# Side-chain replacements in a minibinder against a DUF3168 protein

The target is a DUF3168 domain-containing protein from Bacillales, and the sequence used may represent a single domain of it.

Target sequence: MIDYKDPVPPIIQLLNATFESRFNIYGNLFPSSVSLPAVLVRQAGGNGYYRIQLLVRAREDITAMAILIDVMNYLERTGQFMSGIRVKWVERESNPIPAIDEDSGLPEAWCYMRIEALESGEET

Starting minibinder, 67 residues: MTLKEARNLMISVLRNFLSDDEIEEKMKDVFSPVQVRKGGLIYNFAILKDENGEYYLKTKVFPDPDN

Predicted starting complex, target first:
């Protein structure tokens, strides 16, 4: 991996190319009064690769899961072509998992994504 | 395999989808990922390195959402 670069903005840009008209997409944290449904893209660590959490909050559990599946599949198909970071491969690291936001009681769905970026010495 | 061997393998596989001119264009940078659509499917290809430092061709196939 070359010098670490924040992957969240490039991912949001890629997702907005398809989903901008359907829901808002946020980096790292939801705003206090988030309009639903909403998607969160958050750094989740990784060592030698980027691990990203995708999380959807919605009024209904079916909606949260359906949106997460659409976003996850889109990112697997297209993520290796994002701009801003040289990406070789993107795949899910977990299948989607349903959840509930403890504070609001609203349904959520989430998964982890793995992003393999270009390594040092591969930039020719 | 070596990087050169992995590159040659990718070219060989891509001949099932693309003309030689198209392959040359897409493979100008050996680490650039490649996507092709055929028969209602999307094929993603990339050259990755395994835990032992050996290169290999990674492939994944998806349903084409436009079908």

The site on the target spans a helix (Glu76, Arg77), strand residues (Lys88, Trp89, Glu91) and loops that include Gln80, Phe81, Arg86 and the stretch from Leu118 to Thr124. Below, residues numbered up to 67 are the binder's and higher numbers are the target's.

All structures and effects on binding are computed from a model's assessment of the interface, not measured. Each variant is built on and compared with the reference, the best design so far.

## Gln35→Met

Replacing Gln35 with Met in the binder's first strand makes the modelled interface deteriorate. The glutamine hydrogen-bonds to the backbone of target Arg77 and rests against Phe81, whereas the variant cannot be placed reliably. Methionine has no side-chain donor for that bond, which may explain the loss. The starting design remains the reference.

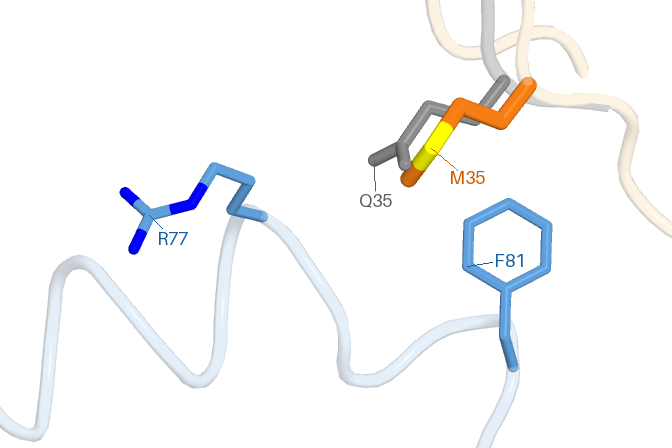
Gln35→Met, with the old side chain in gray, the new one in orange and target Arg77 and Phe81 in blue. In every panel, a dashed line is a polar contact in that particular model; only those that persist from model to model count as bonds in the text.

## Lys4→Glu and Glu24→Arg

With Lys4→Glu in the first helix and Glu24→Arg in the second, the design is predicted to bind more tightly. Neither position holds a lasting target contact before or after, although the backbone of binder Phe45 gains a hydrogen bond to target Gln80. The charge reversals may act indirectly, and their effects cannot be separated. Both are carried forward.

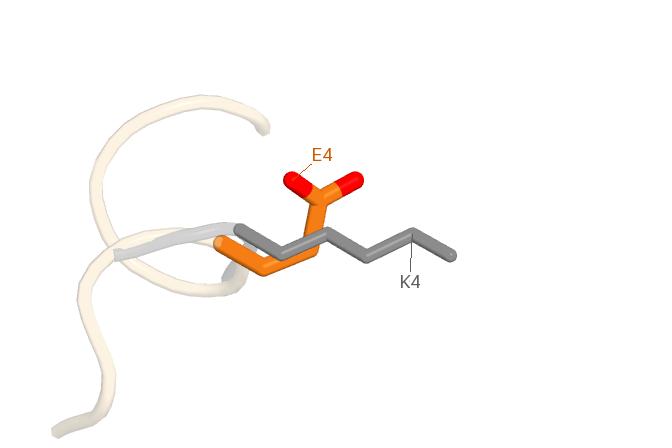
Lys4→Glu, with no target residue near enough to be drawn.

## Phe31→Trp and Phe45→Trp

Combining Phe31→Trp in a loop with Phe45→Trp in the second strand weakens predicted binding. Phe31 lies against target Lys88, Leu118 and Glu122; tryptophan trades Lys88 for Glu123 and hydrogen-bonds to the Glu122 backbone. Trp45 loses the backbone bond to Gln80 and only grazes Gln80 and Trp89. The larger rings may shift the binder's seating, and neither is kept.

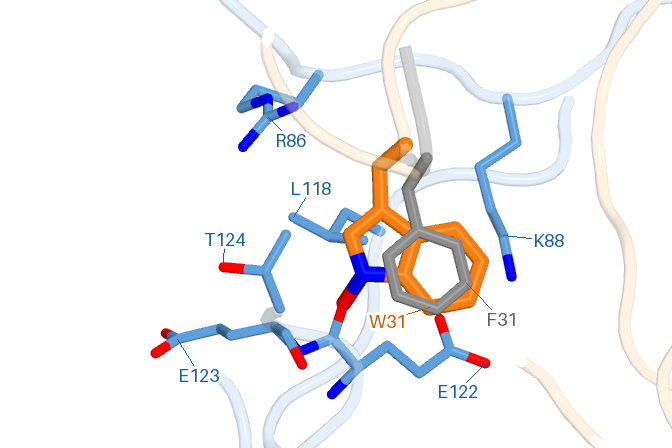
Phe31→Trp among target residues including Lys88, Leu118, Glu122 and Glu123.

## Asp29→Pro, Ile47→Thr and Pro65→Val

The modelled interface deteriorates when the loop replacements Asp29→Pro and Pro65→Val accompany Ile47→Thr in the second strand. Proline gives up the salt bridge from Asp29 to target Arg86 and its hydrogen bond to Thr124, while Val65 only brushes Arg77, against which Pro65 packs. Thr47 gains a backbone hydrogen bond to Lys88 and binder Val30 now meets Thr124, but these gains apparently do not compensate. The reference stands.

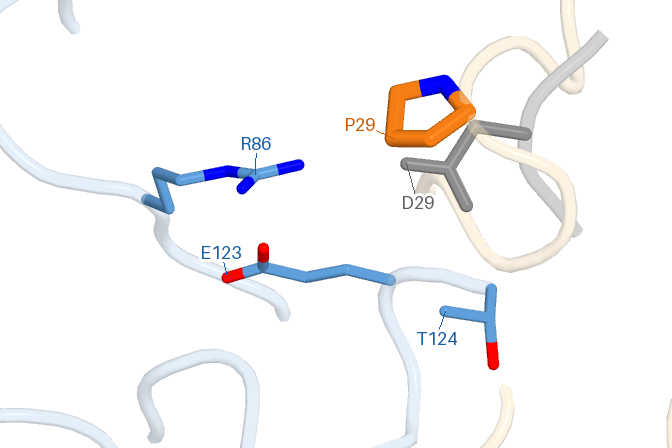
Asp29→Pro beside target Arg86, Glu123 and Thr124.

## Lys38→Ser and Asn44→Gln

The variant carrying Lys38→Ser and Asn44→Gln is predicted to bind far more weakly and is dropped. Lys38, in the first strand, has no persistent target contact. Asn44, in the second, hydrogen-bonds to target Gln80 and the Arg77 backbone and sits against Gln80 and Trp89. The variant has no dependable docking arrangement. Glutamine's extra methylene plausibly misplaces the amide, though this replacement is not tested alone.

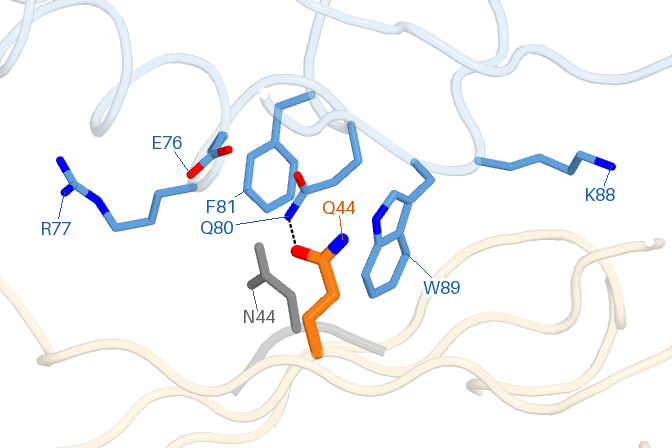
Asn44→Gln with nearby target residues including Arg77, Gln80 and Trp89.

## Pro33→Ser and Phe45→Asn

Pro33→Ser together with Phe45→Asn gives a poorer modelled interface. Loop residue Pro33 nestles against target Gln80 and Phe81, whereas serine hydrogen-bonds to Gln80 and the Lys88 backbone. Asn45 preserves the backbone bond to Gln80, but binder Phe31 loses touch with Lys88. The new polar bonds may not repay the lost packing and loop rigidity. Neither replacement is retained.

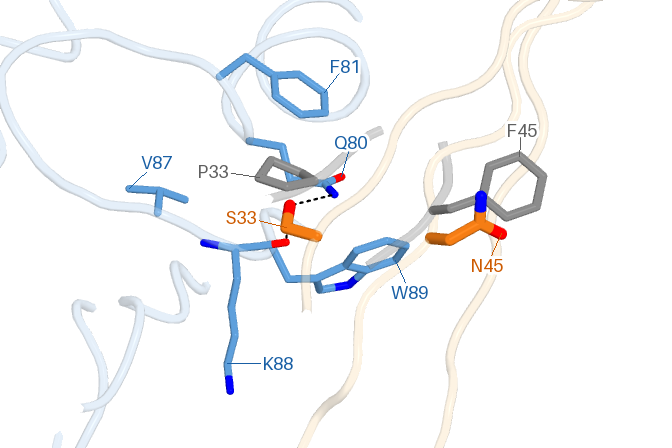
Pro33→Ser and Phe45→Asn near target Gln80, Phe81, Val87, Lys88 and Trp89.

## Lys60→Ile

Lys60→Ile, in the third strand, sharply weakens predicted binding and is discarded. Lysine suits this spot in two ways: its chain lies along target Trp89, and its amine forms a salt bridge with Glu76, despite the like charge of Arg92 nearby. Isoleucine leaves the binder without a reliable placement, suggesting that hydrophobicity cannot substitute for lysine's reach and charge.

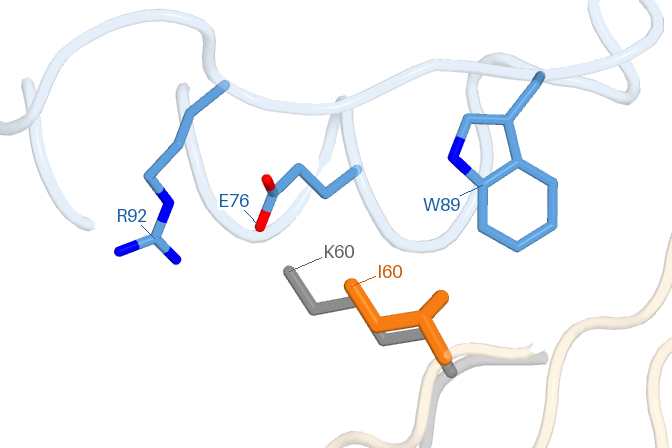
Lys60→Ile with target Glu76, Trp89 and Arg92.

## Thr59→Ile

The modelled interface improves with Thr59→Ile, also in the third strand. Both side chains only graze target Trp89, so the contacts do not explain the gain. Isoleucine suits β-strands and is more hydrophobic than threonine, so it may steady the segment carrying Lys58 and Lys60. This variant becomes the reference.

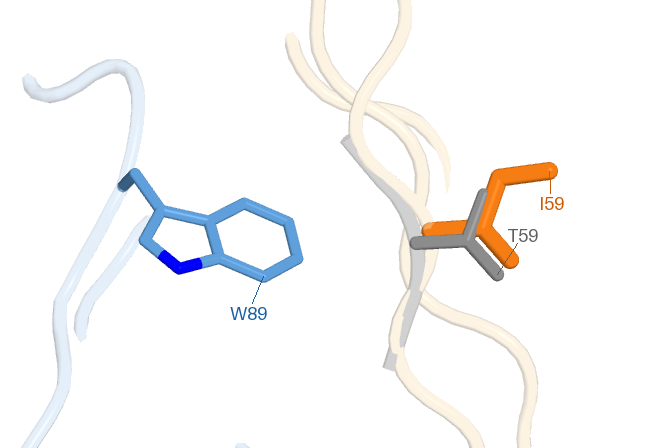
Thr59→Ile next to target Trp89.

## Gln35→Met and Lys49→Arg

Pairing Gln35→Met with Lys49→Arg yields weaker predicted binding, and the pair is set aside. Arginine in the second strand maintains the lysine's salt bridge with target Glu119. Met35 still contacts Phe81 but lacks the hydrogen bond to the Arg77 backbone. Given the earlier methionine variant, that loss is the likelier cause, although the arginine's own effect is unknown.

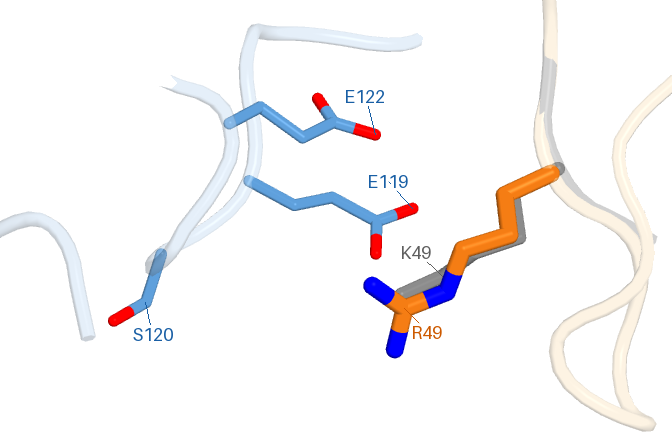
Lys49→Arg near target Glu119, Ser120 and Glu122.

## Asn8→Glu

Asn8→Glu leaves the modelled interface essentially unchanged. This first-helix position makes no sustained target contact with either side chain, so the added charge has no evident partner there. The reference keeps Asn8.

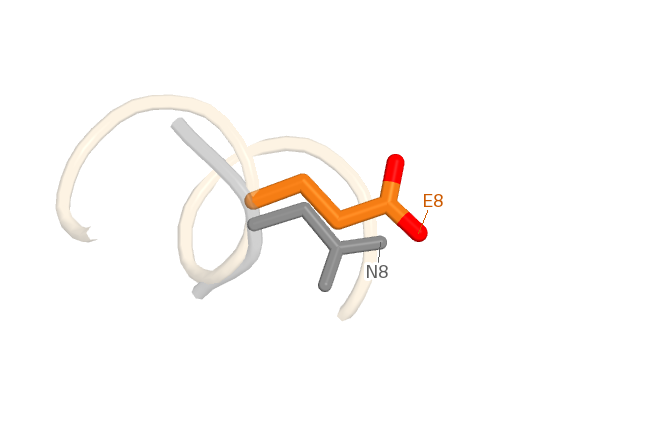
Asn8→Glu, with no target residue within drawing range.

## Asp29→Tyr, Val34→Met and Ile47→Asp

Together, Asp29→Tyr, Val34→Met and Ile47→Asp make the modelled interface deteriorate severely, and none is kept. No trustworthy arrangement of the complex emerges, so the new contacts are unknown. Tyrosine cannot reproduce the salt bridge from Asp29 to target Arg86. Val34 and Ile47 only skim Phe81 and Lys88, respectively, but losing these β-branched residues could unsettle the binder's sheet.

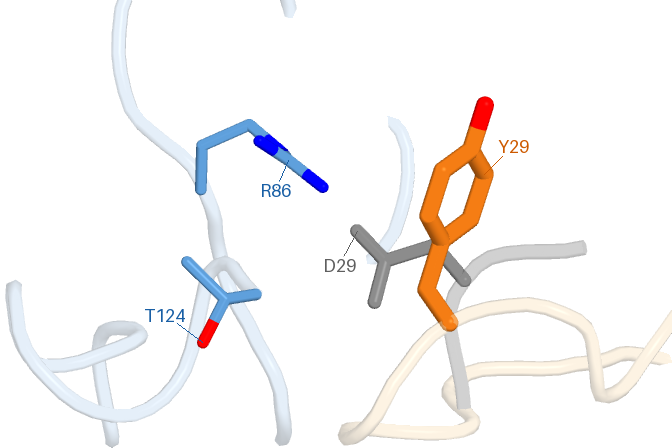
Asp29→Tyr beside target Arg86 and Thr124.

## Asn67→Gln

Predicted binding stays about the same with Asn67→Gln. Neither amide engages the target steadily from this loop position at the binder's C-terminus, consistent with the extra length mattering little. The reference is unchanged.

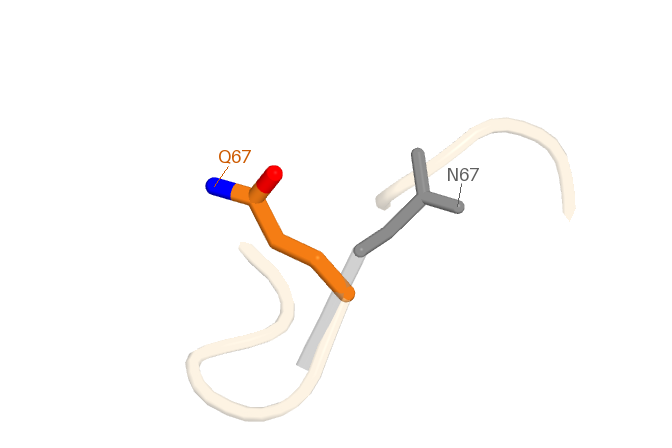
Asn67→Gln, with no target residue close enough to show.

## Asn8→Glu, Ile23→Val and Asn67→Gln

The combination of Asn8→Glu, Ile23→Val and Asn67→Gln is predicted to bind far more tightly and becomes the reference. None of these positions has a steady target contact before or after, and binder Asn44 ceases to pack against target Gln80, so the contacts leave the gain unexplained. Because the other two replacements are neutral individually, the smaller side chain at position 23 in the second helix may matter, perhaps through the binder's own packing. It is not tested alone, however, and a joint effect remains possible.

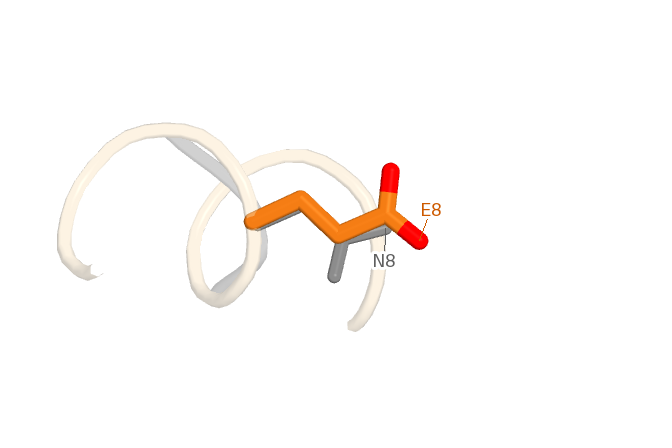
Asn8→Glu in this variant, with no target residue near enough to appear.

## Ile42→Val

Shortening Ile42 to Val in the second strand weakens predicted binding, so isoleucine stays. Both residues make only marginal contact with target Arg77, and binder Asn44 resumes packing against Gln80. These contacts offer no clear cause; the missing methyl group may help support the binder's fold.

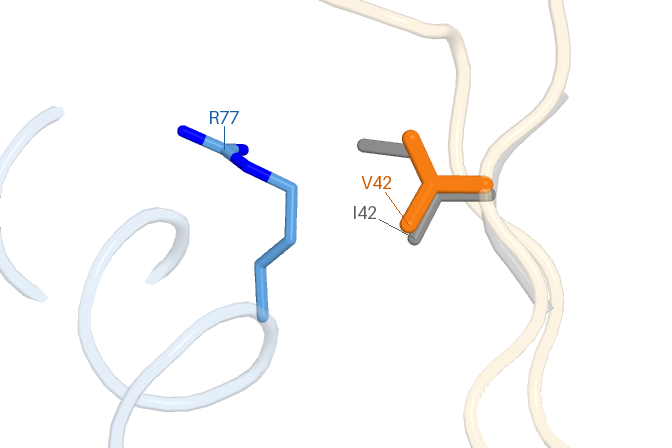
Ile42→Val next to target Arg77.

## Gln35→Lys, Lys58→Tyr and Ile59→Phe

A large deterioration of the modelled interface follows Gln35→Lys, Lys58→Tyr and Ile59→Phe. In the reference, Gln35 bonds to the backbone of target Arg77, Lys58 lies against Trp89 and pairs with Glu91, and Ile59 grazes Trp89. The variant cannot be positioned with confidence. Tyrosine removes the charge facing Glu91, and Lys35 may be repelled by Arg77, but individual contributions are unresolved. All three are dropped.

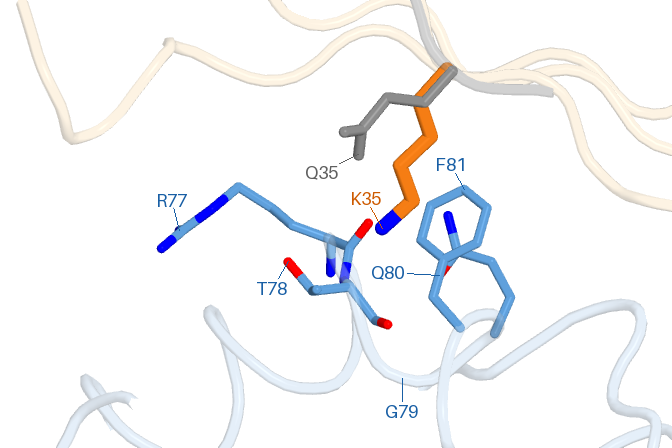
Gln35→Lys, with the variant overlaid on the earlier design's pose, beside target residues Arg77 to Phe81.

## Gln35→Ala

With Gln35→Ala, the design is predicted to bind much more weakly. Alanine still touches target Phe81 but cannot bond to the Arg77 backbone. Binder Asn44 also loses a hydrogen bond to the Glu76 backbone, while Gln80 gains packing from Asn44 and a backbone bond from Phe45. Like methionine, alanine suggests that contact with Phe81 is insufficient without the glutamine amide. Gln35 is retained.

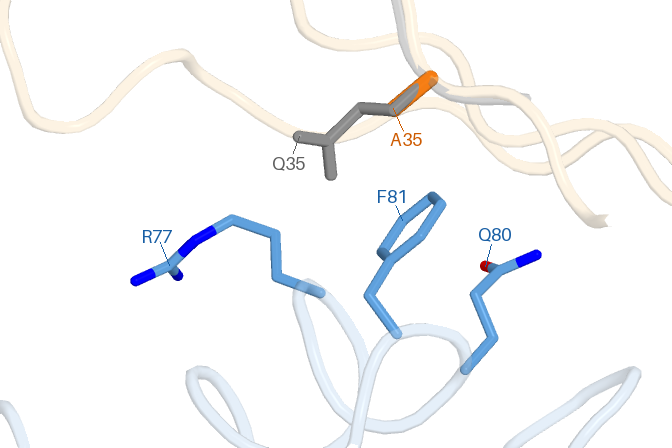
Gln35→Ala with target Arg77, Gln80 and Phe81.

## Final design and preferences of the site

The best design carries Lys4→Glu, Asn8→Glu, Ile23→Val, Glu24→Arg, Thr59→Ile and Asn67→Gln. Its interface is modelled with confidence, and it is predicted to bind far more tightly than the starting design.

Final sequence: MTLEEARELMISVLRNFLSDDEVREKMKDVFSPVQVRKGGLIYNFAILKDENGEYYLKIKVFPDPDQ

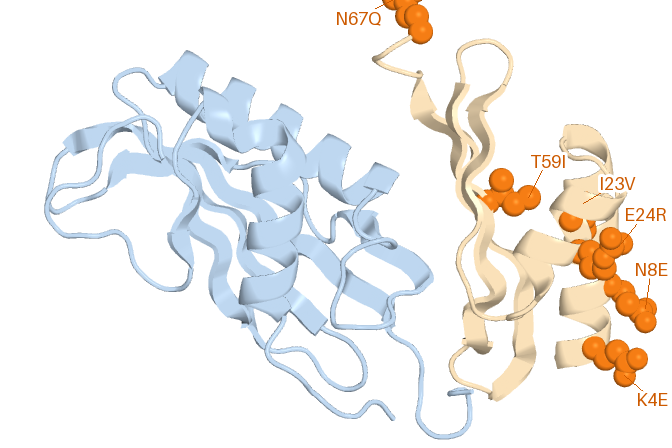
The final complex, with the target in pale blue, the binder in pale orange and side chains that differ from the start as orange spheres.

The predictions favor a binder sheet that covers target Trp89 with Asn44, nonpolar Ala46 and Leu48, and the long chains of Lys58 and Lys60. Amides of suitable length, Gln35 and Asn44, bond to the backbone of the target helix. Complementary charges surround this center, pairing binder Asp29 with Arg86, Lys49 with Glu119, Lys58 with Glu91 and Lys60 with Glu76. The rings of Phe31, Pro33, Phe62 and Pro65 add packing, and Tyr55 hydrogen-bonds to Glu122, though none of these is varied alone.

Single replacements argue against nonpolar residues at positions 35 and 60 and against shortening Ile42. Combined variants argue, less directly, against lengthening Asn44, removing the charge at 29 or 58, enlarging Phe31 and Phe45, or replacing the interface prolines. The predicted gains come from keeping the contact residues intact while adjusting the helices and supporting strand positions that have little or no contact with the target.